Client: My target is a HEAT repeat domain-containing protein from Ignavibacteria, possibly just one domain of it: MTKLILVLISLITFSTFAGNNKGDKVNDYAVASLIMGINSNNFGLRTSAAYMLGELKCEKGVIPLMRMLKSENREDARIVAALALFKIGNAKGIFAIKQAIKFDQSERVRRLCTNFYHAYSEKSTVIELLAHR

My starting binder is this nanobody: QVQLQESGGGLVQAGGSLRLSCAASGTTIKGAIAGWYRQAPGKEREFVATIFPDGSTIYADSVKGRFTISRDNAKNTVYLQMNSLKPEDTAVYYCAVVRFDFGEDFGVYKYWGQGTQVTVSS

Predicted starting complex, target first:
């Protein structure tokens, strides 16, 4: 419970809560570069590109991110893929997060995906709680 | 305390150049995602450029070929070189830095600068 709230607050607070990312439009070249980035041999680029697909709400990134969540060897990369899918909010991506809750081999990944799914499912409730605090 | 301080904005004629700087303190830009965004009056904030930990970059279509993002890890500073400026580039420019904390509870820290005004006159 406490850790779920901290993760959600961290995500909201550090996104400068005043902004929504709907104004963060990117072209097809930038999206293609990000998708190539998540397939890079460089761990820092993979995780950073995945993060940016989520931040910029790139729908074309959903399937590549689902693949990353399912197949990436490193826990941290799977977690960033799940975060990106949560930020995009596409139904296929949310379903992939739900599957990871049950089937990811890492307890840490399962726990953090649970946090992302709860935050997605209770979006209006979390916003209401923050508004009252 | 983390602070991002932009500088280098100002008034410039169309076709001119400006170089924006974003000096970071309280965090390091090495290994971080760094970027520039802009917001014109009455418009939503829009993506301009990002530099990744490995040095690779992406740009918005509207600035590709004219703007170059770079960084100097030793000075803990991110730059945006803006060439061939147009009136439609007029905006407040913000830098942003994102770092991951891959600890047990995983965290993402996104920091914003206060913005610097760029005005391009025709």

How does it sit?

Consultant: Its CDR1 and CDR2 residues I33 and F52 lie against the target helix carrying S48 and M52. In CDR3, F100, F102 and F106 gather around target V80, while E104 and K110 form salt bridges with target R111 and E55. Framework F47 rests on target V26 and L56. Numbering is sequential along each chain, not by an antibody scheme. All structures and outcomes here are computed, with no binding measurements behind them.

Client: Binder V98 touches target Y51. What would you anticipate from V98L?

Consultant: A large decline in predicted binding. The candidate has no reliable placement on the target. Perhaps the space beside Y51 cannot take a longer side chain.

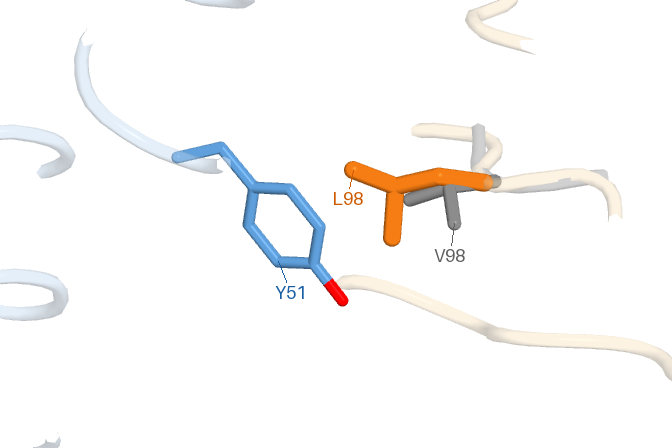
V98L is overlaid on the earlier pose near target Y51, with the old side chain gray, the new one orange and the target blue. Only one of the repeated predictions is pictured each time, with dashes for its possible hydrogen bonds; the text follows the consensus of the predictions, so the two can differ.

Client: Binder F102 touches target F43, T47, D76 and V80, with a backbone hydrogen bond to R108. Is binding preserved with F102Y?

Consultant: No, it's predicted to be reduced. Tyrosine keeps F43 and D76 and hydrogen-bonds to T47, but loses V80 and R108. Accommodating the hydroxyl may shift the loop.

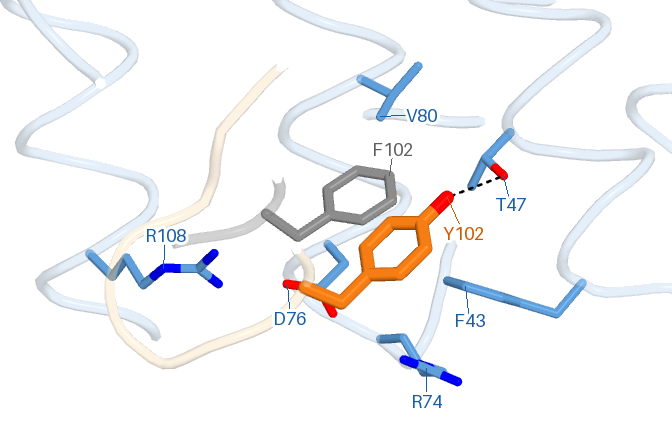
F102Y is shown with target F43, T47, D76, V80 and R108.

Client: Does F102T, replacing that same ring, undermine what the starting design does well?

Consultant: Yes, severely, in the prediction. No dependable pose emerges. Threonine may give up the ring's packing without supplying anything in return.

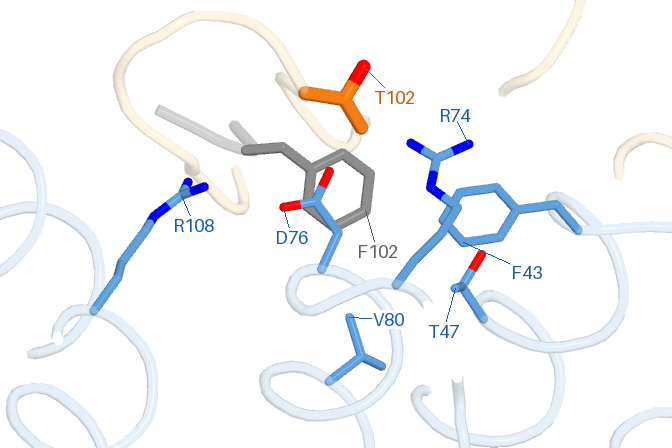
F102T is shown among target F43, T47, D76 and R108.

Client: Binder I33 lies against target S48, Y51 and M52. Will I33L let it engage more strongly?

Consultant: Yes, it's expected to bind more strongly, so this becomes the template, the design that further changes build on and are compared with. Leucine touches the same residues, while binder F47 and D61 gain hydrogen bonds involving the backbone, to target D24 and N27. Moving the side chain's branch point may let the framework settle better.

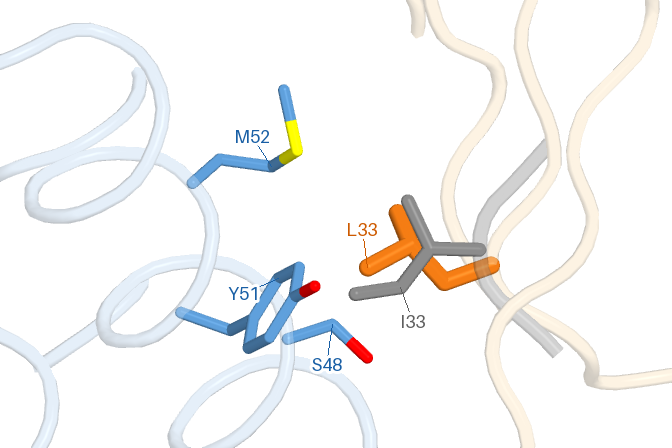
I33L is shown against target S48, Y51 and M52.

Client: In this template, binder F106 rests on target I79 and V80. What would you expect from F106H?

Consultant: A steep drop in predicted binding. Histidine instead touches target E75 and hydrogen-bonds to D76. The more polar ring seems poorly suited to the hydrophobic patch.

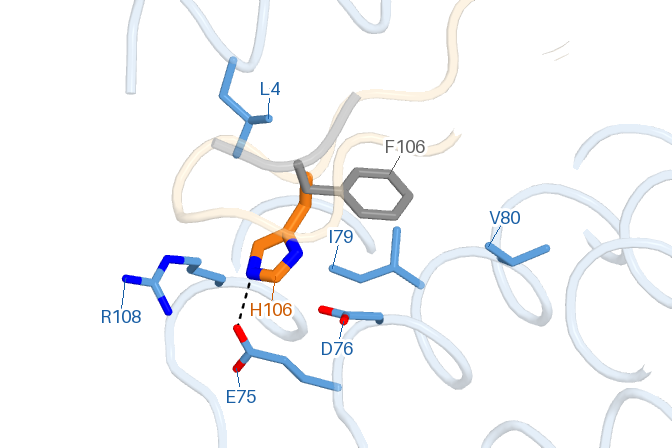
F106H is shown with target E75, D76, I79 and V80.

Client: Binder F102 now touches target F43, T47 and D76, and binder D105 touches target K3. Does binding survive F102L with D105V?

Consultant: No, modelled binding is greatly reduced. Neither new residue holds a lasting contact. Losing the ring, the charge or both could be responsible.

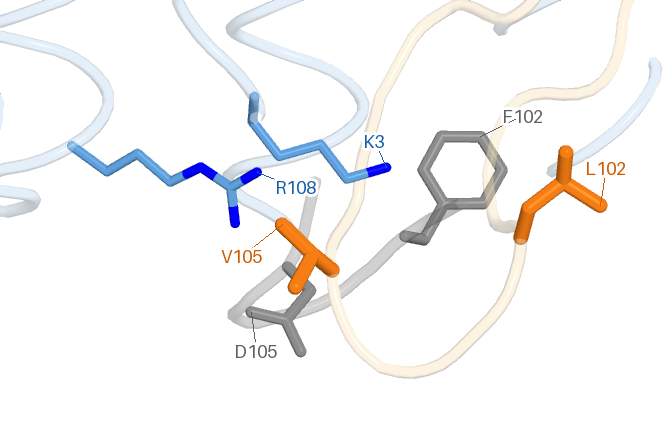
F102L and D105V are shown with target K3 and R108, the old binder overlaid on the new pose.

Client: Binder L33 meets target S48, Y51 and M52. Does L33M undermine the template?

Consultant: Yes, it's predicted to. Methionine keeps S48 and Y51 but loses M52, and binder F47 lets go of target D24 and V26, although some contacts appear elsewhere. Leucine's shape probably matters, since all three side chains seen here are hydrophobic.

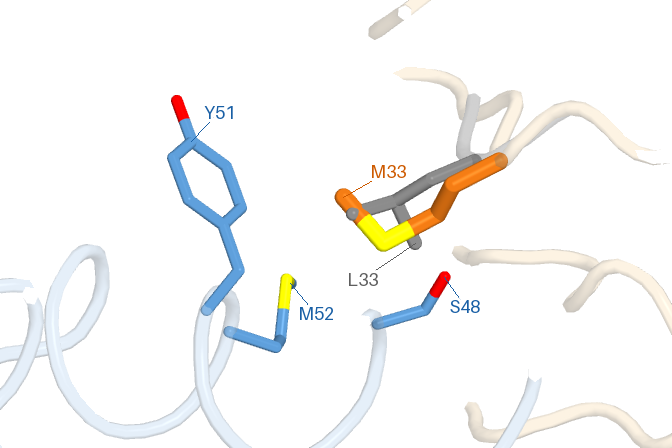
L33M is shown beside target S48, Y51 and M52.

Client: Binder T50, in CDR2, touches target M52. Will T50D strengthen engagement?

Consultant: No, the computed binding is far weaker, with no convincing pose. A likely cost is burying a negative charge against methionine's nonpolar side chain.

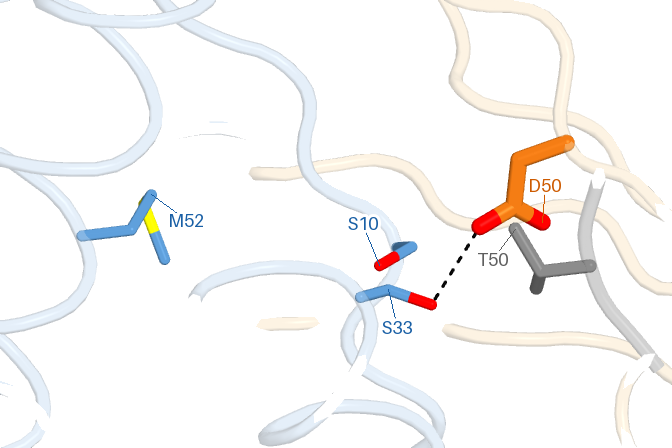
T50D is shown with target S10, S33 and M52.

Client: What do you anticipate from F106D, where the binder's ring meets target I79 and V80?

Consultant: A large predicted decline. Aspartate only grazes target R108 and L112, and binder I58, F100 and F102 each lose some packing. As with histidine, a polar group appears unable to replace the hydrophobic ring.

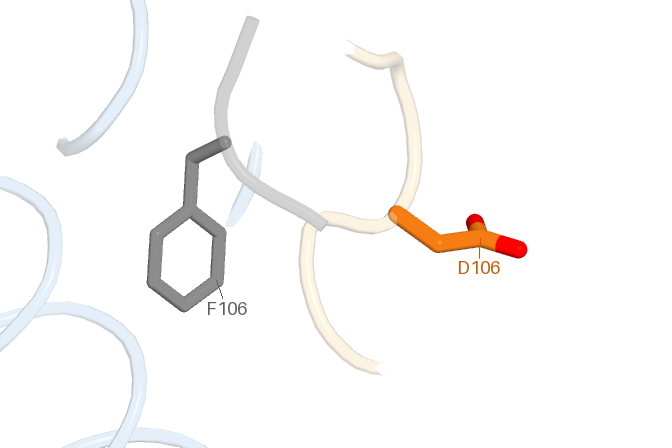
F106D is shown with the old binder overlaid on the new pose and no target residue close enough to draw.

Client: Binder F52 covers target L34, L45, S48 and M52. Is binding preserved with F52L?

Consultant: Preserved and improved, by prediction, so F52L joins I33L in the template. Leucine keeps L34, L45 and S48 and trades M52 for target A49. It may nestle against the helix more easily than a flat ring does.

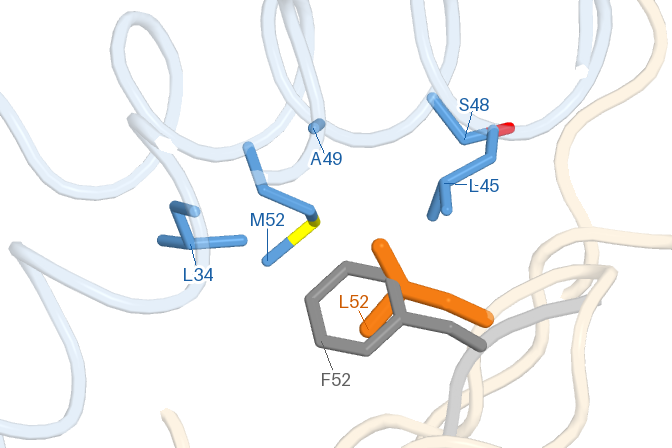
F52L is shown among target L34, L45, S48, A49 and M52.

Client: Binder T50 touches target M52, and binder F106 touches target I79 and V80. Does T50L with F106L undermine that arrangement?

Consultant: Yes, predicted binding falls sharply, and the candidate cannot be placed with confidence. Crowding at 50 or thinner packing at 106 is plausible, but the pair doesn't separate them.

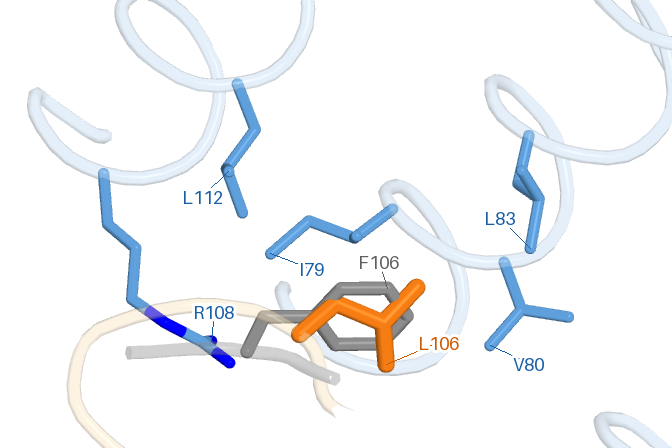
F106L is shown with target I79, V80, L83 and L112.

Client: Binder S56, in CDR2, has no stable target contact, while binder K110 pairs with target E55. Will S56R with K110F bind more strongly?

Consultant: No, it's expected to bind much less strongly. There is no trustworthy pose to inspect. Phenylalanine cannot keep the salt bridge, though the new arginine could also be at fault.

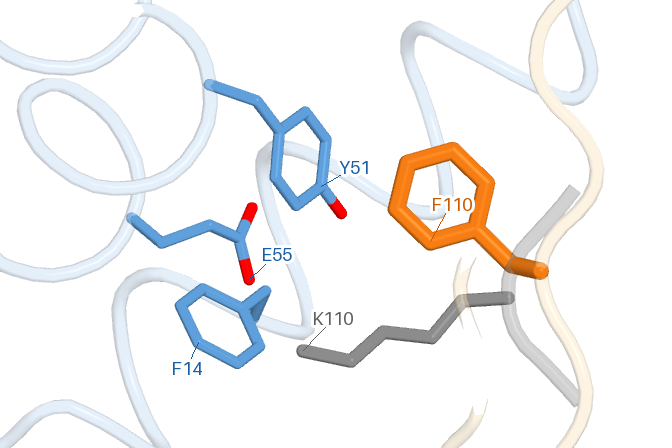
K110F is overlaid on the earlier pose near target F14, Y51 and E55.

Client: Binder F100 touches target S48, Y51 and V80, and binder F102 touches target F43, T47 and D76. What would F100V with F102H bring?

Consultant: A decline in modelled binding. Valine touches T47 and V80, histidine merely brushes D76, and binder L52 loses target L34. Reduced packing is the likely cause, though neither change can be singled out.

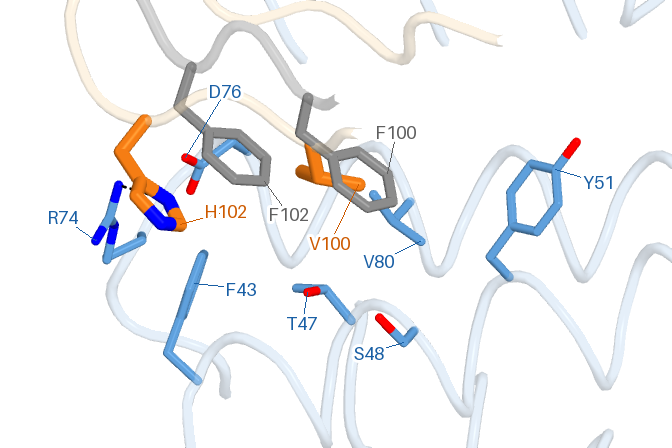
F100V and F102H are shown with target F43, T47, Y51, D76 and V80.

Client: Binder D54, in CDR2, leans on target L45. Is binding maintained with D54E?

Consultant: No, it's predicted to weaken. Glutamate keeps the charge and still touches L45, while binder F100 loses target S48. The contacts don't clearly explain this result.

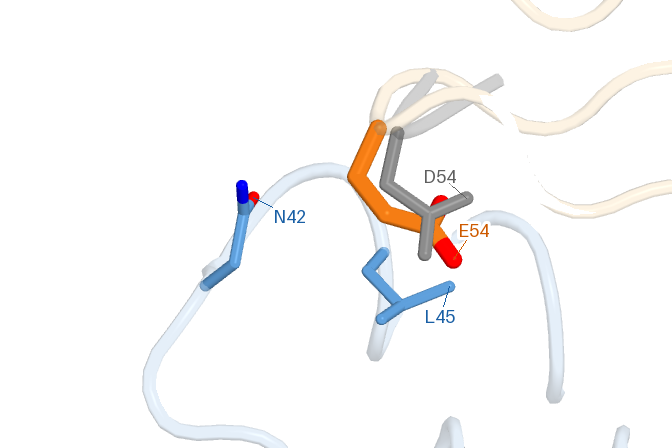
D54E is shown beside target N42 and L45.

Client: Does F100Y undermine what the binder's ring does against target S48, Y51 and V80?

Consultant: Yes, computed binding is weaker. Tyrosine retains only V80, and binder L52 again loses target L34. The site may lack room or a partner for the hydroxyl.

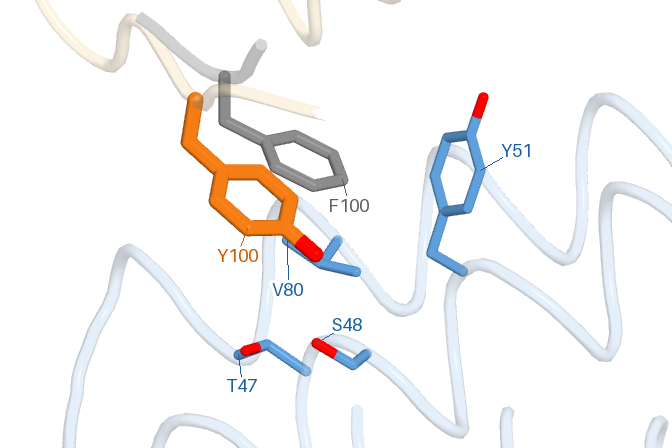
F100Y is shown with target T47, S48, Y51 and V80.

Client: Binder L52 contacts target L34, L45, S48 and A49. Will L52V tighten the interaction?

Consultant: No, it's predicted to be far weaker. Valine keeps L45 and S48 but misses L34 and A49. It seems too short for a site that leucine fills and phenylalanine fits less neatly.

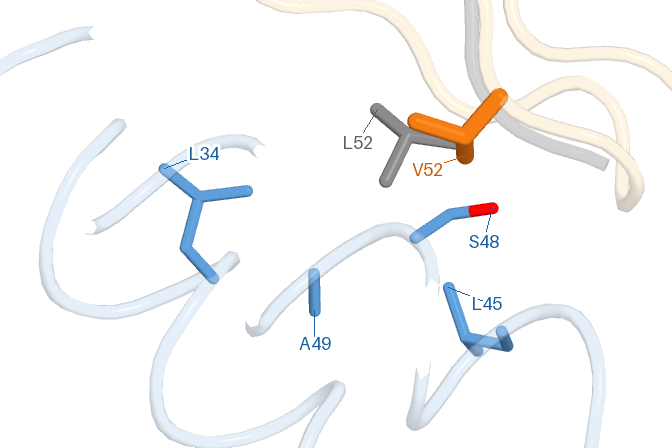
L52V is shown against target L34, L45, S48 and A49.

Client: Binder F102 touches target F43, T47 and D76, while G107, also in CDR3, has no persistent contact. What would you anticipate from F102D with G107P?

Consultant: An improvement in predicted binding, and both changes enter the template. Aspartate forms a salt bridge with target R108, although it sits against the like-charged D76. Proline rests on target D76 and I79. Binder D105 gains a backbone hydrogen bond to target R108 and a salt bridge with R111, and binder F106 trades target V80 for F116. Proline may stiffen the loop while charge pairing makes up for the lost ring, but neither change can take the credit alone.

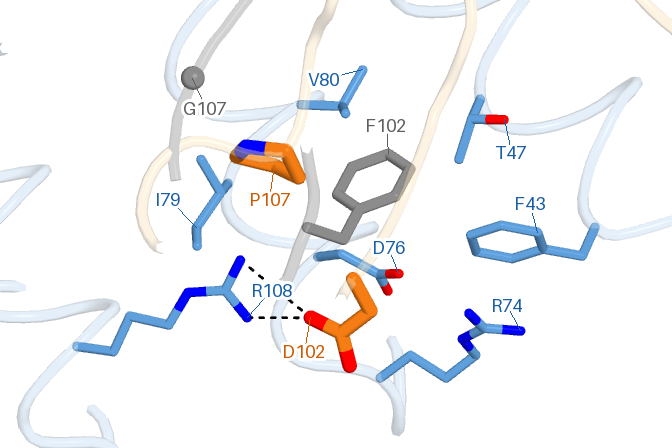
F102D and G107P are shown with target F43, T47, D76, I79 and R108.

Client: Which design comes out best overall?

Consultant: The one carrying I33L, F52L, F102D and G107P, which has a confidently modelled interface and is predicted to bind far better than the start: QVQLQESGGGLVQAGGSLRLSCAASGTTIKGALAGWYRQAPGKEREFVATILPDGSTIYADSVKGRFTISRDNAKNTVYLQMNSLKPEDTAVYYCAVVRFDDGEDFPVYKYWGQGTQVTVSS

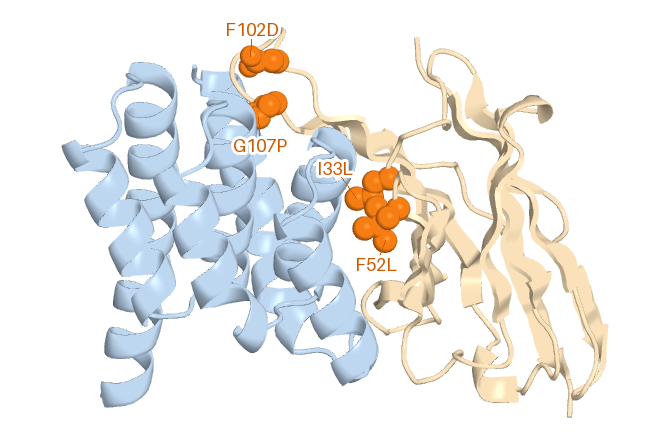
The whole final complex is shown with the target pale blue, the binder pale orange and the side chains that differ from the start as orange spheres.

Client: So what does this target want from a binder?

Consultant: The predictions favor closely fitted hydrophobic side chains along the target helix from L45 to M52. At binder position 33, leucine beats isoleucine and methionine, and at 52 it beats phenylalanine and valine. They also favor keeping binder V98 and F100 against target Y51, T50 against target M52, and D54 against target L45.

Further along CDR3, they favor phenylalanine at 106, on the hydrophobic surface around target I79, L83, L112 and F116. Aspartate at 102 together with proline at 107 suits the neighboring region, where binder D102 and D105 pair with target R108 and R111. The best design also keeps binder K110 paired with target E55, and framework F47 and D61 on the target stretch from D24 to N27, though no candidate isolates their contributions.

The predictions argue against polar replacements at binder 106, aspartate at 50, longer side chains at 54 or 98, tyrosine at 100, and tyrosine or threonine at 102. Even conservative changes move predicted binding in both directions, so shape deserves as much attention as chemical class.